User: What chemical problem does this site on phosphopantetheine adenylyltransferase from Bacillota pose for a minibinder?

Advisor: It mixes greasy and charged surfaces. A helix exposes methionine, leucine and aromatic side chains beside a glutamate, and nearby loops offer backbone groups and positive charge. A binder has to cover the nonpolar parts without stranding the polar ones. All structures and binding effects here are computed, not measured.

User: Here are the sequences.

Target: MRRAVCSGSFDPVTNGHIDIFERAAHLADELLVCVFENVAKKPFFPVDDRCDLIRKATRHIPNVRVDSFSGLITEYMKKAGAQIIVRGVRSVKDLEYEQNEAYMIRHLEPEIDTVFLLTRPSYSFVSSSGIRELAAFGGSVHGLVPDCVERAIQERRQSRKGC

Starting binder, 88 residues: MSPEEILEMLKRAYEAALPDAKRQAAEAKAEGKEGSRIYLVLMAFIPQAEYVLEYGEKDDDYYHPLRLGLEVMKKVKKEIEEEERRNQ

Folding the sequences together gives this model.
């Protein structure tokens, strides 16, 4: 079984990510979307909520599985029996950063390869950080994130105001 | 330990590792080893470390790359030490 991994914080997942997941799922028998925990930062959504949102947003992709992990990507790849990392790139600057990370991964685990997919031009300016900024200022995220994520953002706003 | 304290500890580890990584890369280049695995990974580590130290945690998770980079540098140190022993 050939397994590919898309990794990230996905806080939250965006339509740019979903586009990449759809395309990455064609590259392998199974695509693992793995949410990596960051203990050095307070998340916008808890890790379990991020996983649930991704599951909802990827129901149309039959070979996607969603996981979370708090170790290194190289450790996860061995645990999962995965051979390929797939990354979305939005810009030349993103590619330079991602290339450096890929070299470091290969140094630790030479059998792991990284494949880069270009983000659709319509999503080139969509990022989780941009979504979080829009949410903080009360702006609309409609069309930038899956519907379930948009609803979760609205519920988060209401819960924080009511507390 | 707070998230901020964890990030600061990792940044200090990078501050300690970065000069050594630069020295090792310069030595490899002077010896004509620019195609070596060690040189290539040092040239990946250095600009990523400089970015993180200058801009800090901006967004979307430099935490994992920080941990990855430190693990890589530990392996590089062992590899250099092994090479030196073989050349004695």
């Amino acid at each position: 079984m050939r397994r590919a991994v898309c990794s990230g914080s996905f806080d939250p997942v965006t339509n740019g990510h979903i586009d990449i997941f759809e395309r990455a799922a064609h590259l392998a028998d199974e695509l693992l979307v793995c949410v990596f925990e960051n203990v050095a930062k307070k998340p916008f959504f808890p890790v379990d909520d991020r996983c649930d949102l991704i599951r909802k947003a990827t129901r149309h992709i039959p070979n996607v599985r969603v996981d979370s992990f708090s170790g290194l990507i190289t450790e996860y790849m061995k645990k999962a029996g995965a051979q390929i990392i797939v990354r979305g790139v939005r810009s030349v600057k993103d590619l330079e950063y991602e290339q450096n990370e890929a070299y470091m991964i290969r140094h630790l685990e030479p059998e792991i390869d990284t494949v880069f997919l270009l983000t659709r031009p319509s999503y080139s300016f969509v990022s989780s950080s941009g979504i979080r900024e829009l949410a903080a200022f009360g702006g609309s995220v409609h069309g930038l994130v899956p519907d379930c994520v948009e609803r979760a953002i609205q519920e988060r706003r209401q819960s924080r105001k009511g507390c | 330990m707070s998230p901020e304290e964890i990030l600061e500890m990792l940044k200090r580890a990078y501050e300690a590792a970065l000069p050594d990584a630069k020295r090792q890369a310069a030595e490899a280049k002077a010896e004509g080893k620019e195609g070596s695995r060690i040189y290539l990974v040092l040239m990946a580590f250095i600009p990523q470390a400089e970015y993180v130290l200058e801009y800090g945690e901006k967004d979307d998770d430099y935490y994992h790359p920080l941990r990855l980079g430190l693990e890589v540098m530990k392996k590089v140190k062992k590899e250099i030490e092994e090479e030196e022993r073989r050349n004695q």

The first design carries E57D and E71M. What happens?

Advisor: Binder Glu57 has no steady target contact, while Glu71 rests against target Leu72 and Leu108. Predicted binding is greatly reduced. No reliable pose emerges, so neither mutation can be singled out, and the starting binder remains the parent, the best design so far.

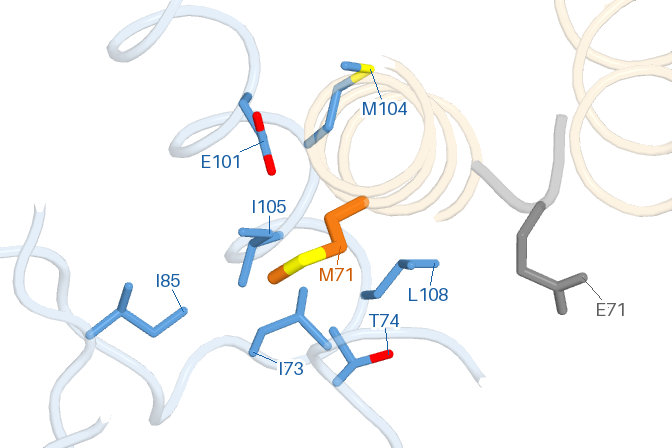
E71M, laid onto the parent's pose near target Ile105 and Leu108, with the old side chain gray, the new one orange and target residues blue. Each close-up shows one of several predicted models, with close polar atoms joined by dashes; some don't hold up in repeat predictions, and the text doesn't count them.

User: And E57D with L7A?

Advisor: Binder Leu7 only grazes target Ala40. Again predicted binding is greatly reduced, with no dependable pose. Both designs share E57D, which makes it a suspect, but the contacts offer no explanation.

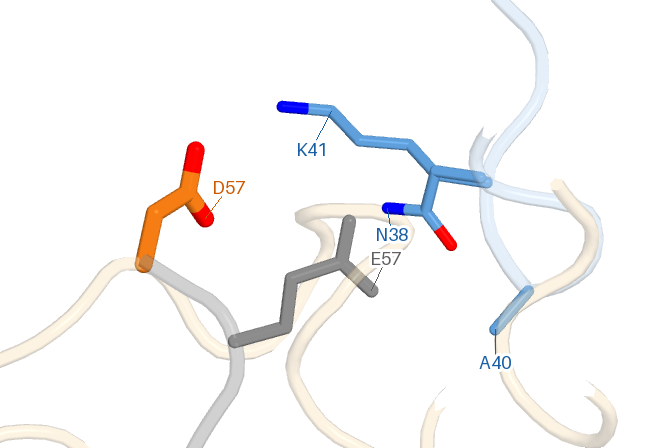
E57D, laid onto the parent's pose near target Asn38, Ala40 and Lys41.

User: What about I6W and V41L?

Advisor: Binder Ile6 lies against target Val39 and Ala40, and Val41 against target Met104 and His107. The pair sharply reduces predicted binding, leaving the pose uncertain. Both replacements are larger, so crowding is plausible at either site.

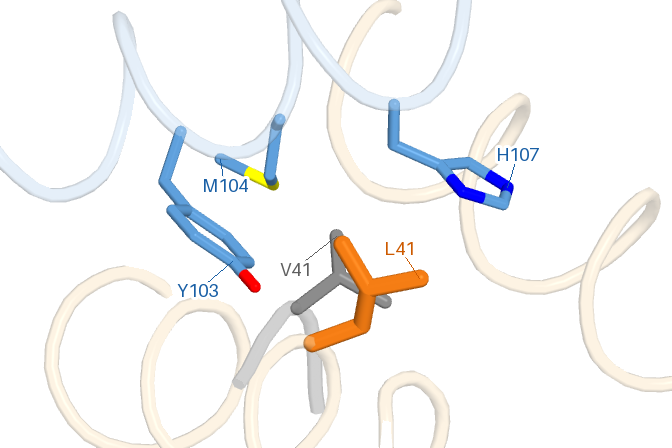
V41L beside target Tyr103, Met104 and His107.

User: How do P3G, D60E and K78E fare?

Advisor: Binder Pro3 packs against target Ala40 and Lys41, Asp60 forms a salt bridge with target Arg132, and Lys78 has no steady partner. Predicted binding is improved, and this becomes the parent. Yet Gly3 only brushes the target loop, Glu60 trades the bridge for a faint touch on target Ser9, and Glu78 engages nothing. The contacts do not explain the gain.

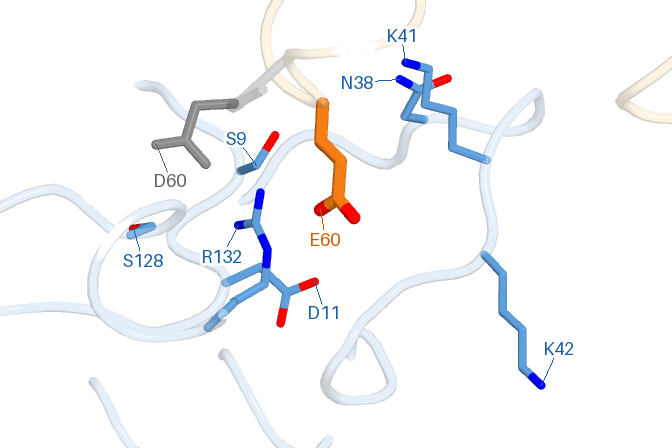
D60E near target Ser9, Lys41 and Arg132.

User: What do Y62M, R67Y and E79M do?

Advisor: In this parent, Tyr62 has no steady contact, Arg67 skims target Gly71 and Leu72, and Glu79 hydrogen-bonds to target His107. Predicted binding is heavily reduced, and the binder cannot be placed reliably. Methionine cannot match the carboxylate's hydrogen bonding, which may contribute.

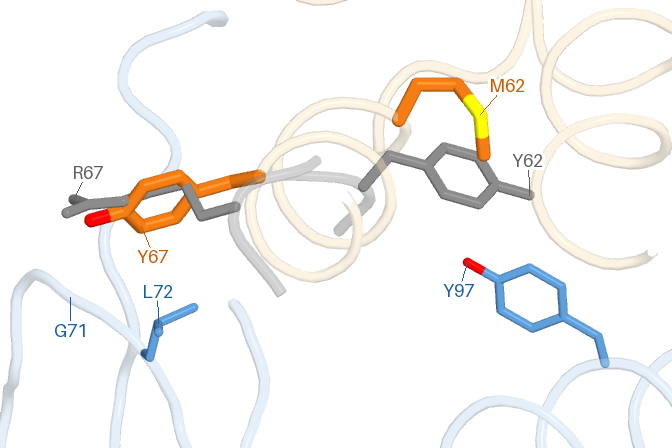
Y62M and R67Y with target Gly71, Leu72 and Tyr97.

User: And G3S, R67M and E79F?

Advisor: These replace the glycine near target Val39 and Ala40, the lightly touching arginine and the partner of target His107. The result is a large reduction in predicted binding. Ser3 hydrogen-bonds to the target Val39 backbone and Met67 grazes target Leu72, but Phe79 finds no steady contact. Losing the histidine bond is again a possible cause.

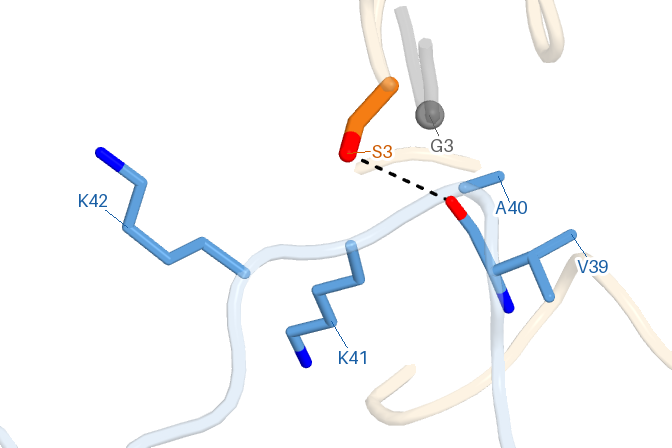
G3S near target Val39, Ala40 and Lys41, with the old binder laid onto the new pose.

User: What about V72S with E79D?

Advisor: Binder Val72 sits against target Met104 and Leu108, near where Glu79 meets target His107. Predicted binding is greatly reduced. Asp79 keeps the histidine bond, while Ser72 bonds to the Met104 backbone but loses Leu108. Binder Val41 also loses Met104. A hydroxyl is probably a poor substitute for valine on this greasy patch, though the shorter acid could matter too.

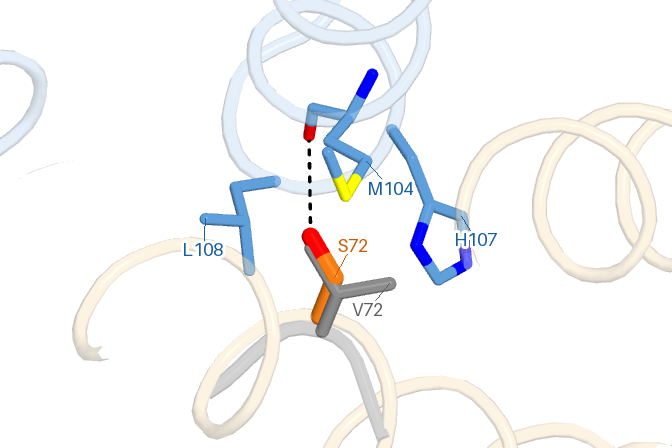
V72S beside target Met104, His107 and Leu108.

User: What happens with L40K and E60D?

Advisor: Binder Leu40 has no steady target contact, and Glu60 just reaches target Ser9. This design improves predicted binding and takes over as parent. Lys40 makes no steady contact either, but the restored Asp60 forms salt bridges with target Lys41 and Arg132. The shorter side chain seems to place its charge better between them, although L40K may contribute indirectly.

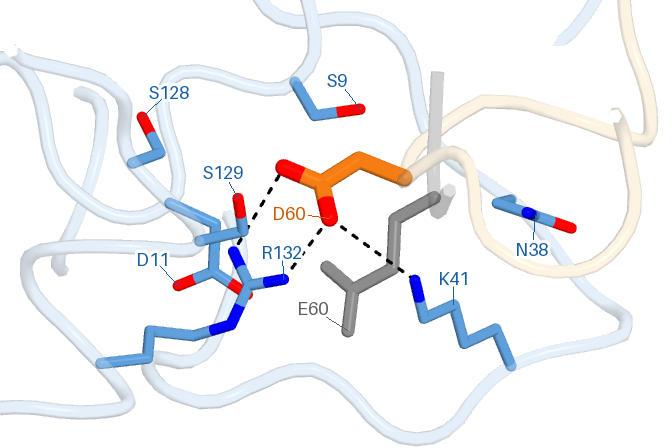
E60D among target Ser9, Lys41 and Arg132.

User: How about R37E, Y63K and V72F?

Advisor: Binder Arg37 leans on target His107, Tyr63 on target Asn38 and Val39, and Val72 on target Met104 and Leu108. Together the mutations reduce predicted binding severely, and no trustworthy pose remains. Phenylalanine may overfill the valine's space, but a charge reversal and a lost aromatic ring are candidates too.

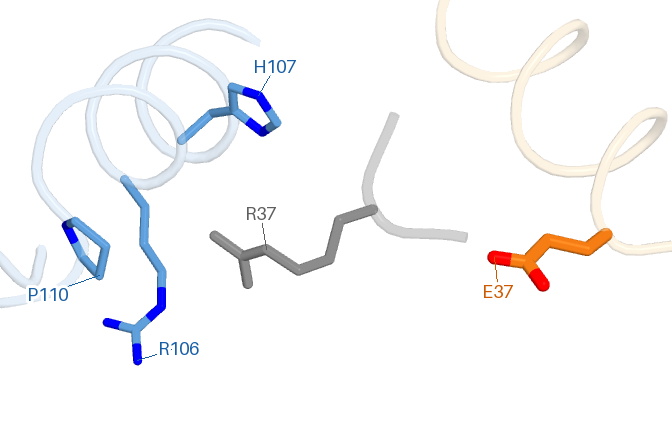
R37E, laid onto the parent's pose near target Arg106, His107 and Pro110.

User: And V72F with R67V and L68K?

Advisor: Besides Val72, this changes binder Arg67, against target Gly71, and Leu68, against target Glu101 and Ile105. Predicted binding is much reduced, again without a reliable pose. Lysine might seem suited to Glu101, but it would also put charge against a nonpolar isoleucine. Its effect cannot be separated from the others.

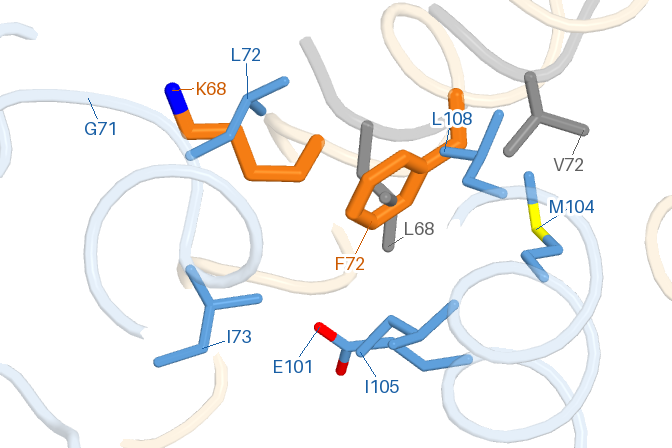
L68K and V72F near target Glu101, Met104, Ile105 and Leu108.

User: What comes of G3P, R37E and R67L?

Advisor: Binder Gly3 brushes target Val39 and Ala40, Arg37 contacts target His107, and Arg67 contacts target Gly71. Predicted binding is plainly reduced, though less steeply. Pro3 packs against Ala40, Glu37 hydrogen-bonds to target Tyr103 and His107, and Leu67 grazes target Leu72. Elsewhere, binder Gln48 loses its bond to the target Tyr97 backbone. New hydrogen bonds need not mean a net gain, perhaps because polar groups must shed water to form them.

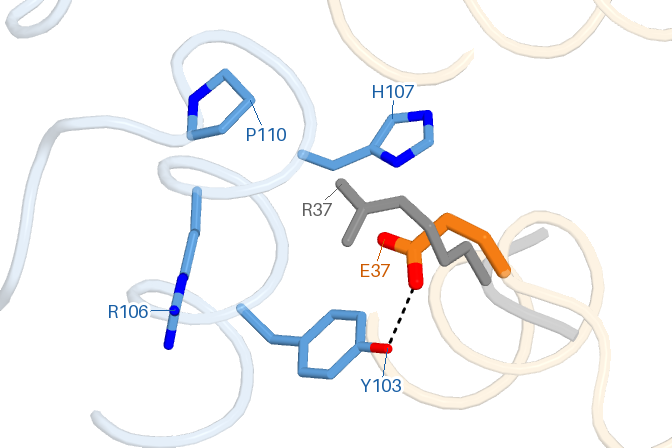
R37E beside target Tyr103, Arg106 and His107.

User: What about R67Q and E71D?

Advisor: Binder Arg67 meets target Gly71, and Glu71 lies across target Leu72 and Leu108. Here predicted binding is strongly reduced. The pose shifts, with Gln67 and Asp71 making only faint contact. Aspartate has one methylene fewer than glutamate, which may leave too little carbon to cover the leucines.

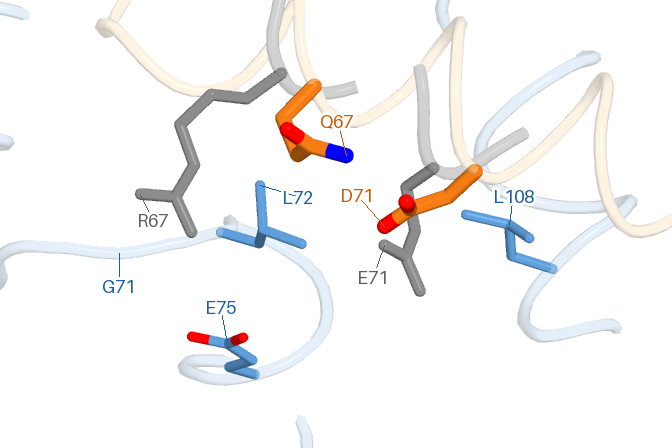
E71D and R67Q near target Gly71, Leu72 and Leu108.

User: How do Q48W, P65K and E84K fare?

Advisor: Binder Gln48 bonds to the target Tyr97 backbone and packs against Tyr97, Glu101 and Met104. Pro65 grazes that tyrosine, and Glu84 has no steady contact. Predicted binding is improved, making this the parent.

Trp48 covers the same target residues plus Asn100, and hydrogen-bonds to Tyr97 and Glu101. Lys65 bonds to Tyr97 and forms a salt bridge with Glu101, despite the like charge of target Arg87 nearby. Lys84 stays uninvolved. A broad ring with a hydrogen-bond donor, next to a positive charge, seems to suit this mixed surface, though no mutation is tested alone.

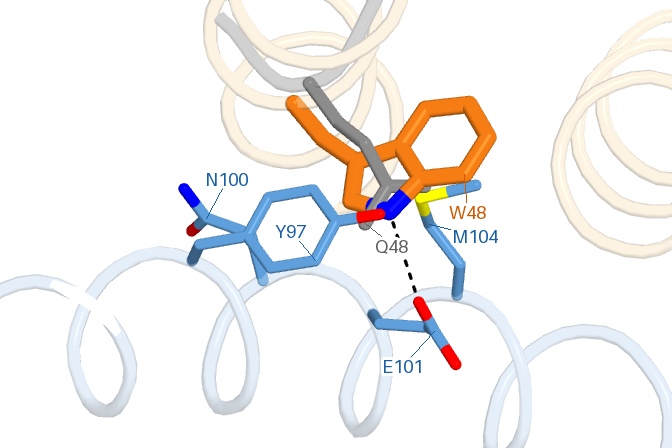
Q48W against target Tyr97, Asn100, Glu101 and Met104.

User: And L7M with L68S?

Advisor: Binder Leu7 now packs against target Ala40, and Leu68 against target Glu101 and Ile105. A large reduction in predicted binding follows. Met7 keeps its contact, but Ser68 only skims target Leu72, and the Trp48–Glu101 and Lys65–Tyr97 hydrogen bonds disappear. Leucine's nonpolar bulk probably fills this space and supports its neighbours, which would also fit the L68K result.

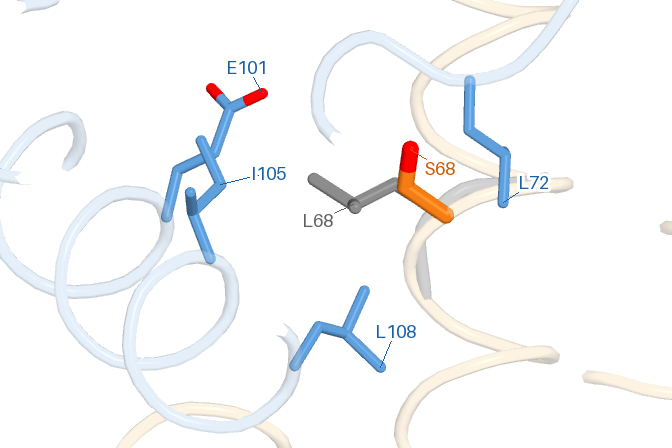
L68S near target Leu72, Glu101 and Ile105.

User: What do Y51I and R67L do?

Advisor: Binder Tyr51 rests on target Tyr97. Arg67 bonds to the target Ser70 backbone and packs against Gly71 and Leu72. Predicted binding is essentially unchanged, so the parent stays. Ile51 still contacts the tyrosine, while Leu67 only grazes Leu72. Unless the effects cancel, Arg67 is dispensable here, which cautions against blaming it for earlier losses.

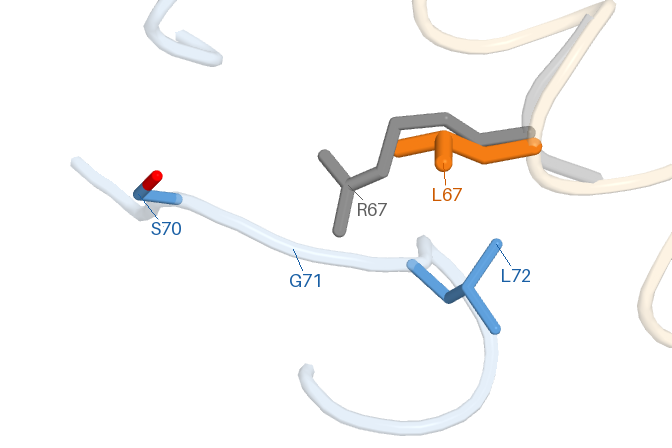
R67L beside target Ser70, Gly71 and Leu72.

User: Which design is best overall?

Advisor: The one carrying P3G, L40K, Q48W, P65K, K78E and E84K, with Asp60 restored. Its predicted binding is greatly improved over the start, and its interface is modelled with confidence.

Final binder: MSGEEILEMLKRAYEAALPDAKRQAAEAKAEGKEGSRIYKVLMAFIPWAEYVLEYGEKDDDYYHKLRLGLEVMKKVKEEIEEEKRRNQ

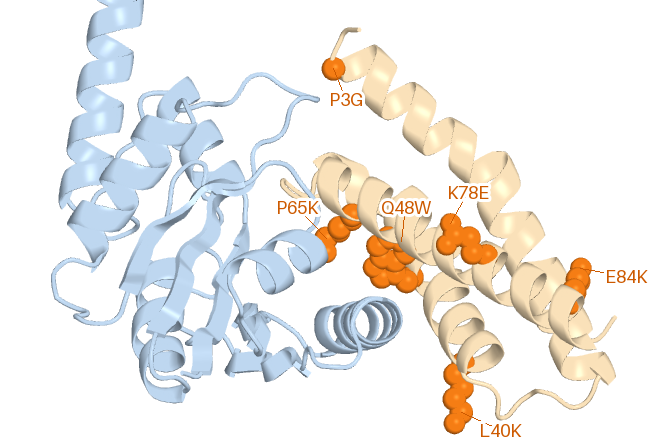
The final complex, with the target pale blue, the binder pale orange and side chains that differ from the start as orange spheres.

User: So what does this target want from a binder?

Advisor: The predictions favor close coverage of the target helix from Tyr97 to Leu108. Binder Val41, Ala44, Phe45, Leu68 and Val72 supply the nonpolar contact, and Glu71 lies across the target's leucines. Around target Tyr97 and Glu101, they favor tryptophan at binder position 48 and lysine at 65.

At the edges, they favor aspartate at 60 for target Lys41 and Arg132, and a hydrogen-bonding side chain such as glutamate at 79 for target His107. Binder Tyr63 and His64 hold the region from target Phe36 to Ala40, while positions 51 and 67 appear more tolerant.

The changes to avoid are polar residues at 68 or 72, extra bulk at 41 or 72, nonpolar residues at 79 and a shorter acid at 71 or 57. Each appears only alongside other mutations, so these cautions are inferences from the predictions.